# Editing a minibinder against a GNAT acetyltransferase

The target is an acetyltransferase (GNAT) family protein from Burkholderiaceae.

Target sequence: MSANIAAGGQITGRIQIRRLETAAEVADAFPLMHQLRPHLADAAELVTRWRRQTGDGYHLAGLWDGERLVALAGYRFADNLIVGHHTYVDDLVTDANARSGGYGRQLMDWLKAETKAAGCTELVLDTPLTNVLGHRFYYRNGLLARALRFYFPID

Starting binder: MLEEKLDEVLEEYFKTGDEKKQLELLKLAVENPDEKEVFLKMYKKFRKKFPNQSAREFLVKHEVAVLFDYSDEEMDE

Folding the sequences together gives this model.
Amino acid sequence: MSANIAAGGQITGRIQIRRLETAAEVADAFPLMHQLRPHLADAAELVTRWRRQTGDGYHLAGLWDGERLVALAGYRFADNLIVGHHTYVDDLVTDANARSGGYGRQLMDWLKAETKAAGCTELVLDTPLTNVLGHRFYYRNGLLARALRFYFPID
Amino acid sequence: MLEEKLDEVLEEYFKTGDEKKQLELLKLAVENPDEKEVFLKMYKKFRKKFPNQSAREFLVKHEVAVLFDYSDEEMDE
Repeated sequence: MSANIAAGGQITGRIQIRRLETAAEVADAFPLMHQLRPHLADAAELVTRWRRQTGDGYHLAGLWDGERLVALAGYRFADNLIVGHHTYVDDLVTDANARSGGYGRQLMDWLKAETKAAGCTELVLDTPLTNVLGHRFYYRNGLLARALRFYFPID
Repeated sequence: MLEEKLDEVLEEYFKTGDEKKQLELLKLAVENPDEKEVFLKMYKKFRKKFPNQSAREFLVKHEVAVLFDYSDEEMDE
């Protein structure tokens, strides 16, 4: 529906979702990724880790509202004997200062479409048992809880 | 009508563990955000009806508690 015809103008903002392809773009994403990964020291560390992870199949996608980067997804396509060919979402964050726009759902829908386009049959991720707001978000976006993640700290 | 649909979905889920029924439960909860007391009631009914299905109960409990923001006390009564 063209919601702005009655107001006599075009909406100047535009949603764009695409992969970040350059070190400069990845460096510019640091403030937003830092909200999710506060242990990252600076943009240079993010770029270094991104380059290394790209060699293992990692992709970083951003969601822009106009010129404003407001959400990020780090993901990879993988194969294993449990689920076959699937997308694993390593990182998912929306800008704390931009939460009113529904950007998380839009980026999740984009990830689901990328998963289908890649020939994958599942989209998979993990989140801590204590992340109740994350659980609610994933449930509202149609993700099922299927497994527990166990770990053992190695000294 | 919601209660009848939940009865069918939960009966089949607790009997079989079918993920399709788990997904139907989730969709019903998301589509009916104002019906939280019906979901709590039906969870408690099926917890009692199928006392040996603790893993299936855990997953249903988690969905209902998280989506409708119920306390542990409310869920466990």

Every structure and outcome described here is a computed prediction, not an experimental measurement.

## 1. D7→E, V38→I, E57→I, E63→D

Of these binder residues, only E63 has a steady partner, the target's Y139. As a result of the edits, much predicted affinity is lost, and no reliable bound arrangement emerges. Shortening residue 63 may withdraw it from Y139, though the other edits could disturb the binder's fold. The starting design remains the incumbent, the best so far.

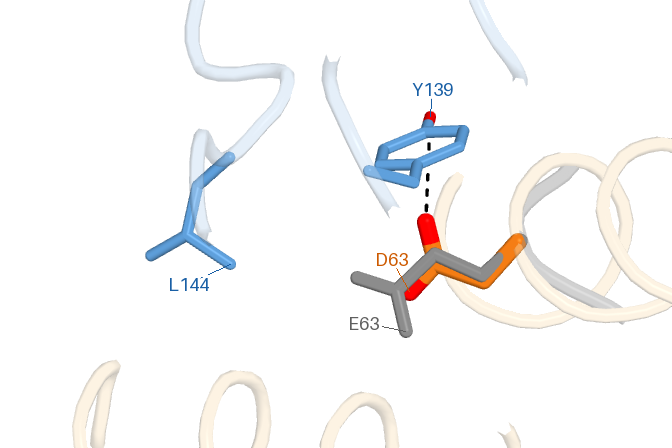
E63→D beside target Y139 and L144, with the old side chain gray, the new one orange and target residues blue. In every panel, a dashed line is a polar contact in that particular model; the discussion ignores those that don't recur across predictions.

## 2. E19→A, E63→I, V66→A, L67→A

Binder E19 forms a salt bridge with target R146. E63, V66 and L67 lie against target Y139, and V66 also meets H135 and R136. This variant is predicted to be a far weaker binder than the incumbent. It cannot be placed confidently, plausibly because the alanines remove both a charge pair and nonpolar packing.

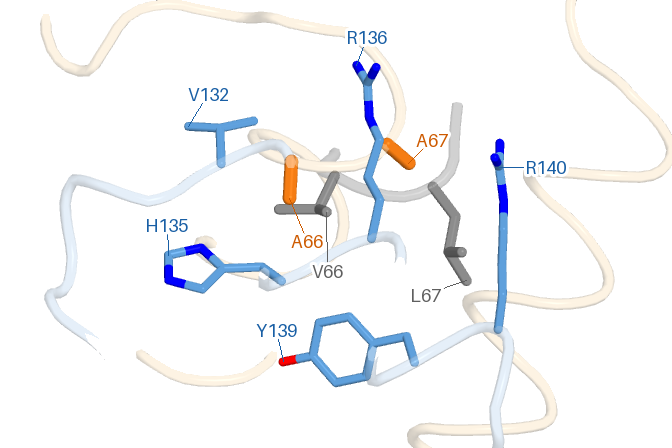
V66→A and L67→A near target H135, R136 and Y139.

## 3. L23→V, L67→A

These leucines rest on target L144 and Y139, respectively. The edits leave the binder's modelled hold far looser, with no convincing docked position. Both replacements are smaller, so they may fall short of surfaces that leucine covers.

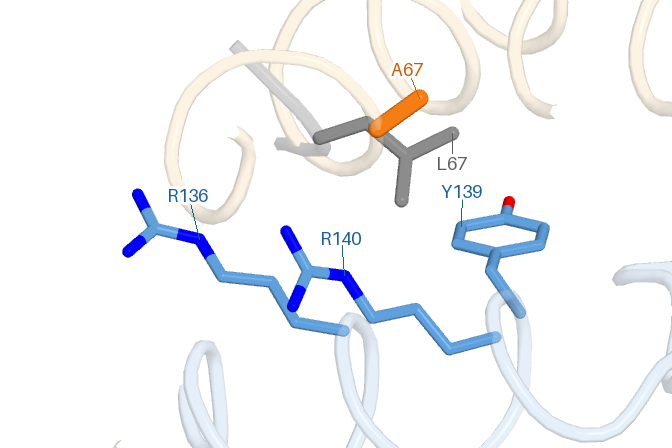
L67→A near target R136, Y139 and R140.

## 4. V30→E, E63→D

Binder V30 grazes target Y139 and R140, while E63 leans on Y139. The predicted call is sharply reduced binding, and the complex is poorly defined. This second failure involving E63→D suggests that aspartate is too short, although the new charge at 30 could also be responsible.

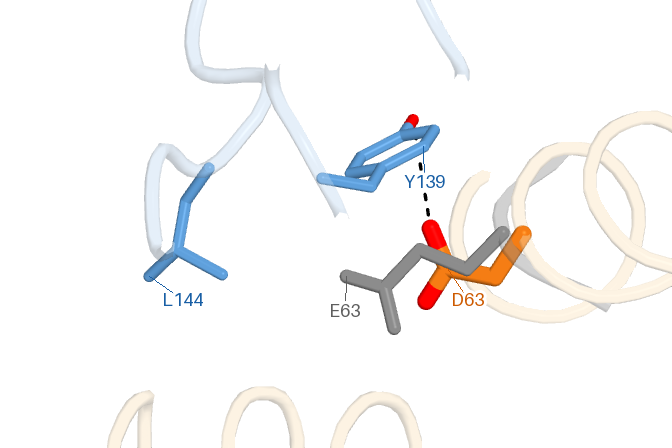
E63→D with target Y139 and L144.

## 5. S54→V, L59→Q

Binder S54 has no lasting target contact, and L59 sits against target A145. The prediction: a better binder, which becomes the incumbent.

Q59 now hydrogen-bonds to the backbone of A145, while binder Q22 loses its bond to that backbone. V54 stays out of contact. An amide may suit exposed backbone better than leucine does, but an indirect contribution from V54 cannot be excluded.

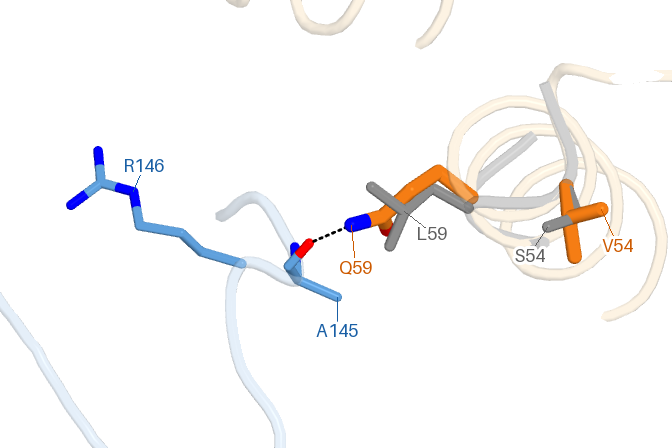
L59→Q and S54→V, shown with target A145 and R146.

## 6. Q22→E, V66→I

Binder Q22 touches target L144. V66 nestles against target H135, R136 and Y139, and its backbone hydrogen-bonds to R136. Predicted binding is roughly flat, so the incumbent stays.

Both replacements keep those contacts, and I66 also reaches target V132. Binder E19 and V30 gain packing on target L144 and R140, respectively, while binder L26 loses target G142. These shifts may cancel, or simply matter little.

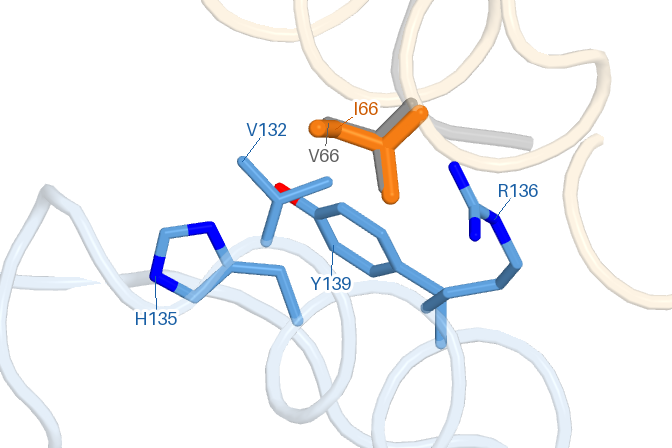
V66→I among target V132, H135, R136 and Y139.

## 7. E19→P, L67→E

Binder E19 pairs with target R146, and L67 covers part of target Y139. With these edits, predicted affinity falls steeply and no dependable pose remains. Proline removes the charge and can distort a helix, while glutamate brings charge to a nonpolar contact. Either could explain the loss.

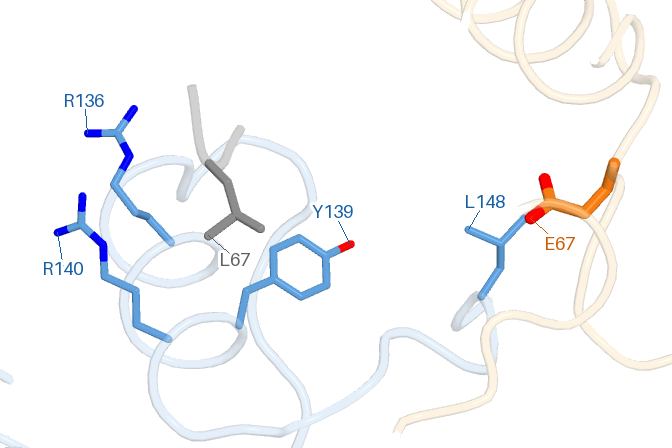
L67→E overlaid on the earlier design's pose, near target R136, Y139 and R140.

## 8. Q22→L, Y70→F

Binder Q22 lies against target L144, whereas loop residue Y70 has no steady partner. The variant is a weaker predicted binder than the incumbent. L22 still meets L144 and F70 remains unengaged, so the contacts do not explain the decline.

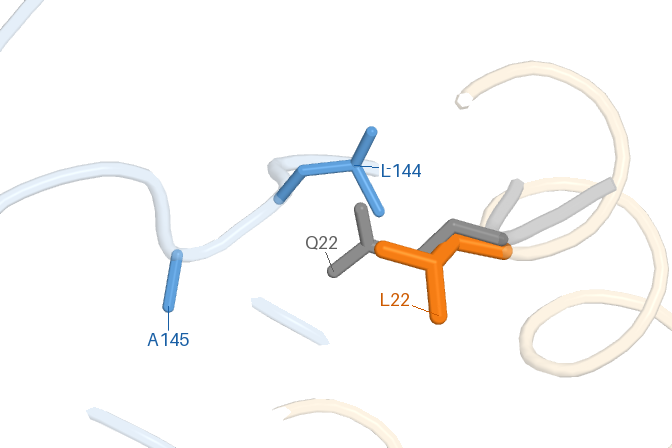
Q22→L beside target L144 and A145.

## 9. L23→K, E63→M

Binder L23 contacts target L144, and E63 contacts target Y139. The edits leave the modelled hold tighter, and both are carried forward.

M63 keeps the Y139 contact. K23 only brushes L144, but binder E19 and L26 now settle against it, and Q22 regains its bond to the target's A145 backbone. Flexible, nonpolar methionine probably suits an aromatic ring better than glutamate does, though the rearrangement around L144 may also contribute.

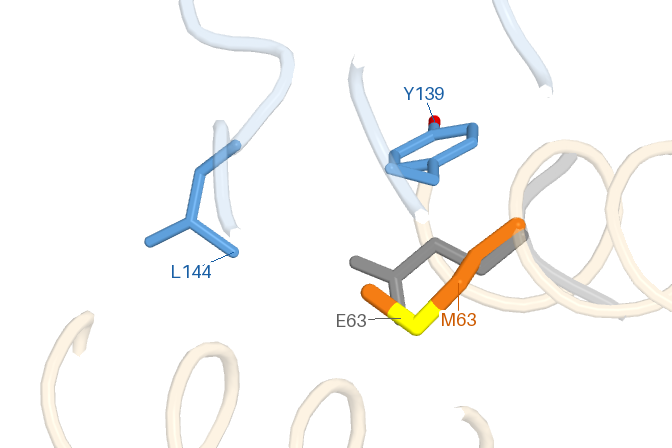
E63→M beside target Y139 and L144.

## 10. E19→D, M63→Q

Binder E19 touches target L144 and pairs with R146, while M63 rests on target Y139. The predicted call is reduced binding, and the incumbent stands.

D19 keeps the salt bridge but loses L144, which binder K23 now contacts more fully. Q63 still meets Y139. Shorter reach at 19 or greater polarity at 63 could account for the drop.

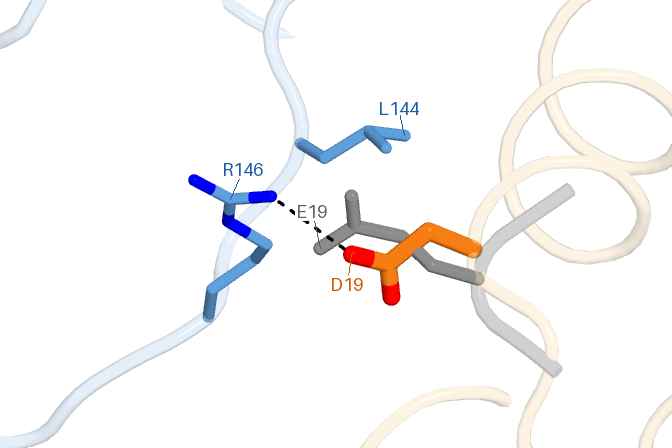
E19→D beside target L144 and R146.

## 11. V30→I, S71→T

Binder V30 skims target Y139 and R140, and S71 makes no steady contact. The prediction: essentially no change in binding, so neither edit is kept. The larger I30 rests against R140, but this contact apparently adds little. T71 stays unengaged.

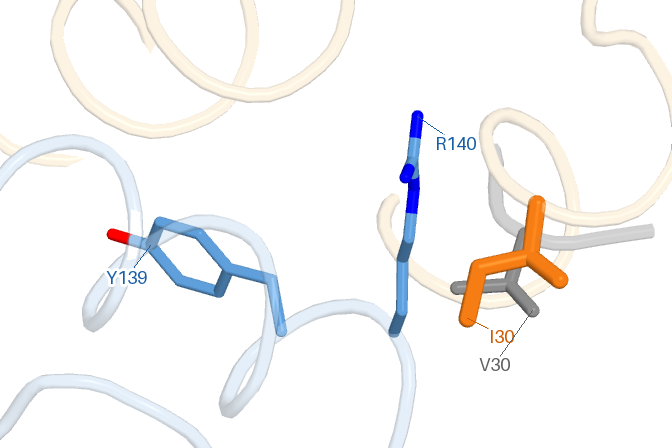
V30→I near target Y139 and R140.

## 12. V9→I, Y13→F, Q22→L, K36→G

Among these binder residues, only Q22 engages the target, touching L144 and hydrogen-bonding to the A145 backbone. Predicted binding is up, and this variant becomes the incumbent.

L22 keeps the L144 contact, but neither it nor binder Q59 now bonds to A145. The other new residues have no steady target partners. Leucine against leucine is chemically reasonable, yet Q22→L also appears in the weaker variant 8. The accompanying edits or the changed background may make the difference; contacts alone do not settle it.

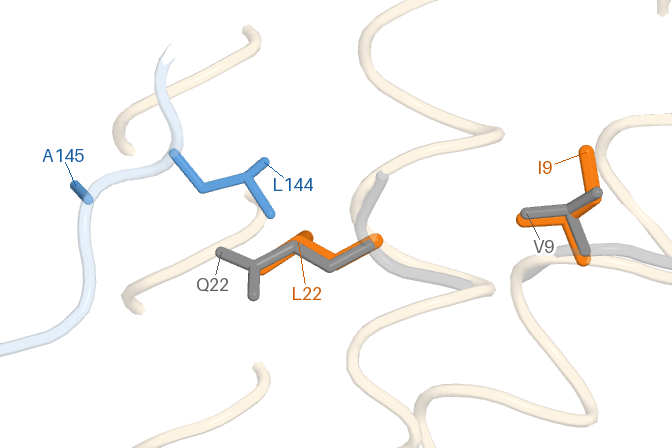
Q22→L and V9→I, shown with target L144 and A145.

## 13. K5→I, V30→I

Binder K5 has no steady partner, and V30 still grazes target Y139 and R140. As a result of the edits, predicted affinity is neither appreciably gained nor lost, and the incumbent stays. I30 again reaches R140 without evident benefit, while I5 makes no lasting contact.

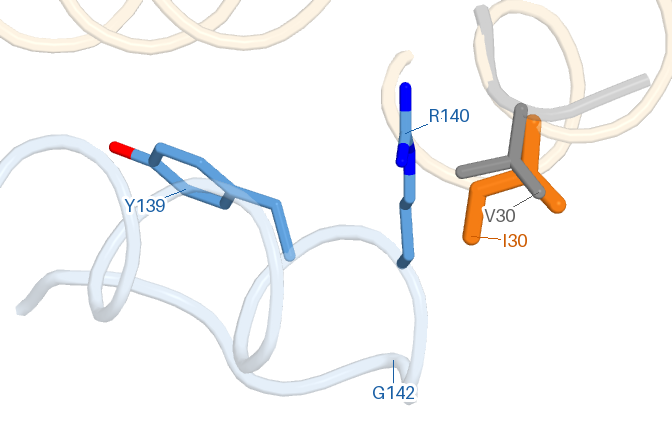
V30→I with target Y139, R140 and G142.

## 14. L22→V, K23→E, L26→I, L67→R

Binder L22 and, faintly, K23 touch target L144. L26 spans target Y139, G142 and L144, and L67 meets Y139. The variant is expected to be a far weaker binder, and its placement is uncertain. Arginine may fit poorly in place of L67, and the β-branched residues at 22 and 26 could spoil helix packing.

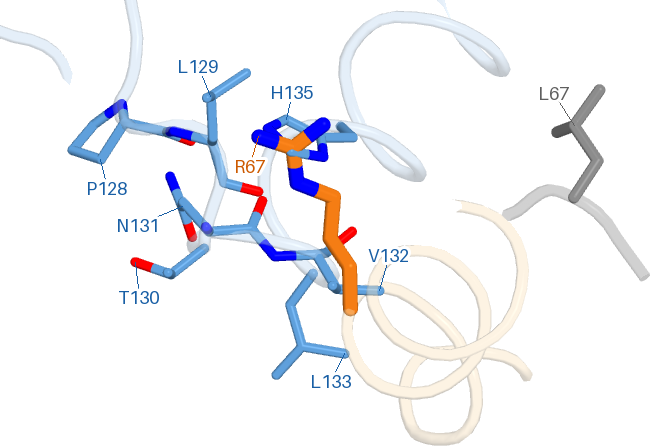
L67→R overlaid on the earlier design's pose, with target residues including N131, V132 and H135.

## 15. E19→Q, Q59→R, L67→G, D69→E

Binder E19 and D69 form salt bridges with target R146 and R136, respectively. E19 also touches target L144, Q59 brushes A145, and L67 lies on Y139. The edits leave the predicted hold much looser, without a trustworthy pose. Glycine removes a packing side chain and tends to destabilize helices, and neutralizing E19 may add to the damage.

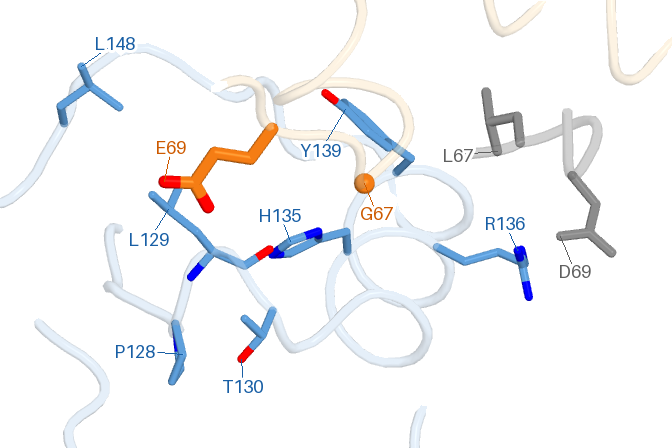
L67→G and D69→E overlaid on the earlier design's pose, with target H135, R136 and Y139.

## 16. V30→I, F50→Y

Binder V30 lightly touches target Y139 and R140, while loop residue F50 has no steady contact. The predicted call is little effect on binding, so the incumbent remains. Y50 finds no target partner, and I30 meets R140 as before. Similar results with different companion edits suggest that the extra bulk is merely tolerated.

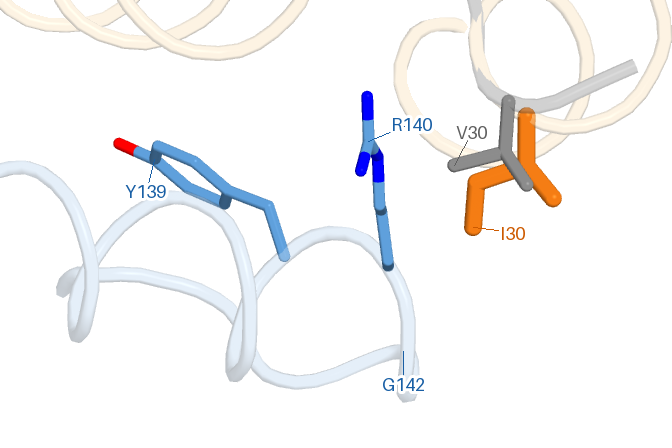
V30→I beside target Y139, R140 and G142.

## 17. L22→M, L26→R, L67→G, D69→N

Together, these binder leucines cover target Y139, G142 and L144, while D69 pairs with target R136. The prediction: a much worse binder, with no well-defined complex. Charge at 26, lost packing at 67 and a neutralized salt bridge are all plausible causes that this variant cannot separate.

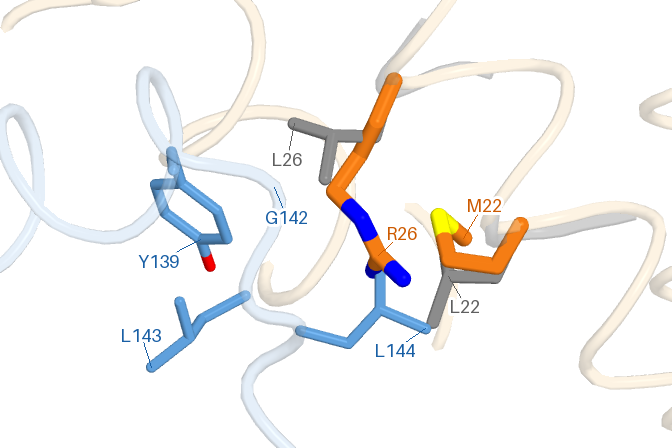
L26→R and L22→M overlaid on the earlier design's pose, near target Y139, G142 and L144.

## What the predictions favor

The best design is variant 12, predicted to bind far better than the start. It carries S54→V and L59→Q from variant 5, L23→K and E63→M from variant 9, and its own V9→I, Y13→F, Q22→L and K36→G.

Final binder: MLEEKLDEILEEFFKTGDEKKLKELLKLAVENPDEGEVFLKMYKKFRKKFPNQVAREFQVKHMVAVLFDYSDEEMDE

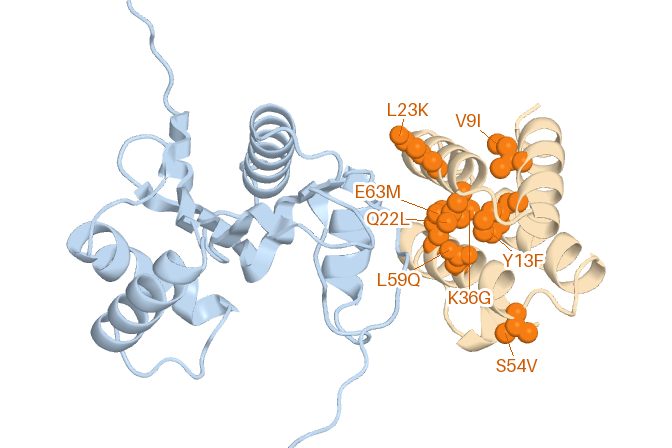
The final complex, with the target pale blue, the binder pale orange and side chains that differ from the start as orange spheres.

The final interface is modelled with confidence and rests mainly on the binder's second and fourth helices. The predictions favor nonpolar side chains around target Y139, supplied by binder L26, M63, V66 and L67. Binder H62, never edited, adds packing and hydrogen bonds to target H135 and Y139. Nearby, binder E19, L22 and L26 cover target L144, although the evidence for leucine at 22 is mixed.

Acidic residues complement the flanking arginines: binder E19 pairs with target R146, and binder D69 with target R136, which also bonds to the backbone of V66. Hydrogen bonds to target A145 appear dispensable, and extra packing on target R140 brings no clear gain.

Above all, the predictions favor keeping L67. Every variant that shrinks it or gives it a charge fares far worse, though always alongside other edits. With the same caution, they argue against aspartate at 63, alanine at 66, arginine at 26, and removing the negative charge at 19 or 69.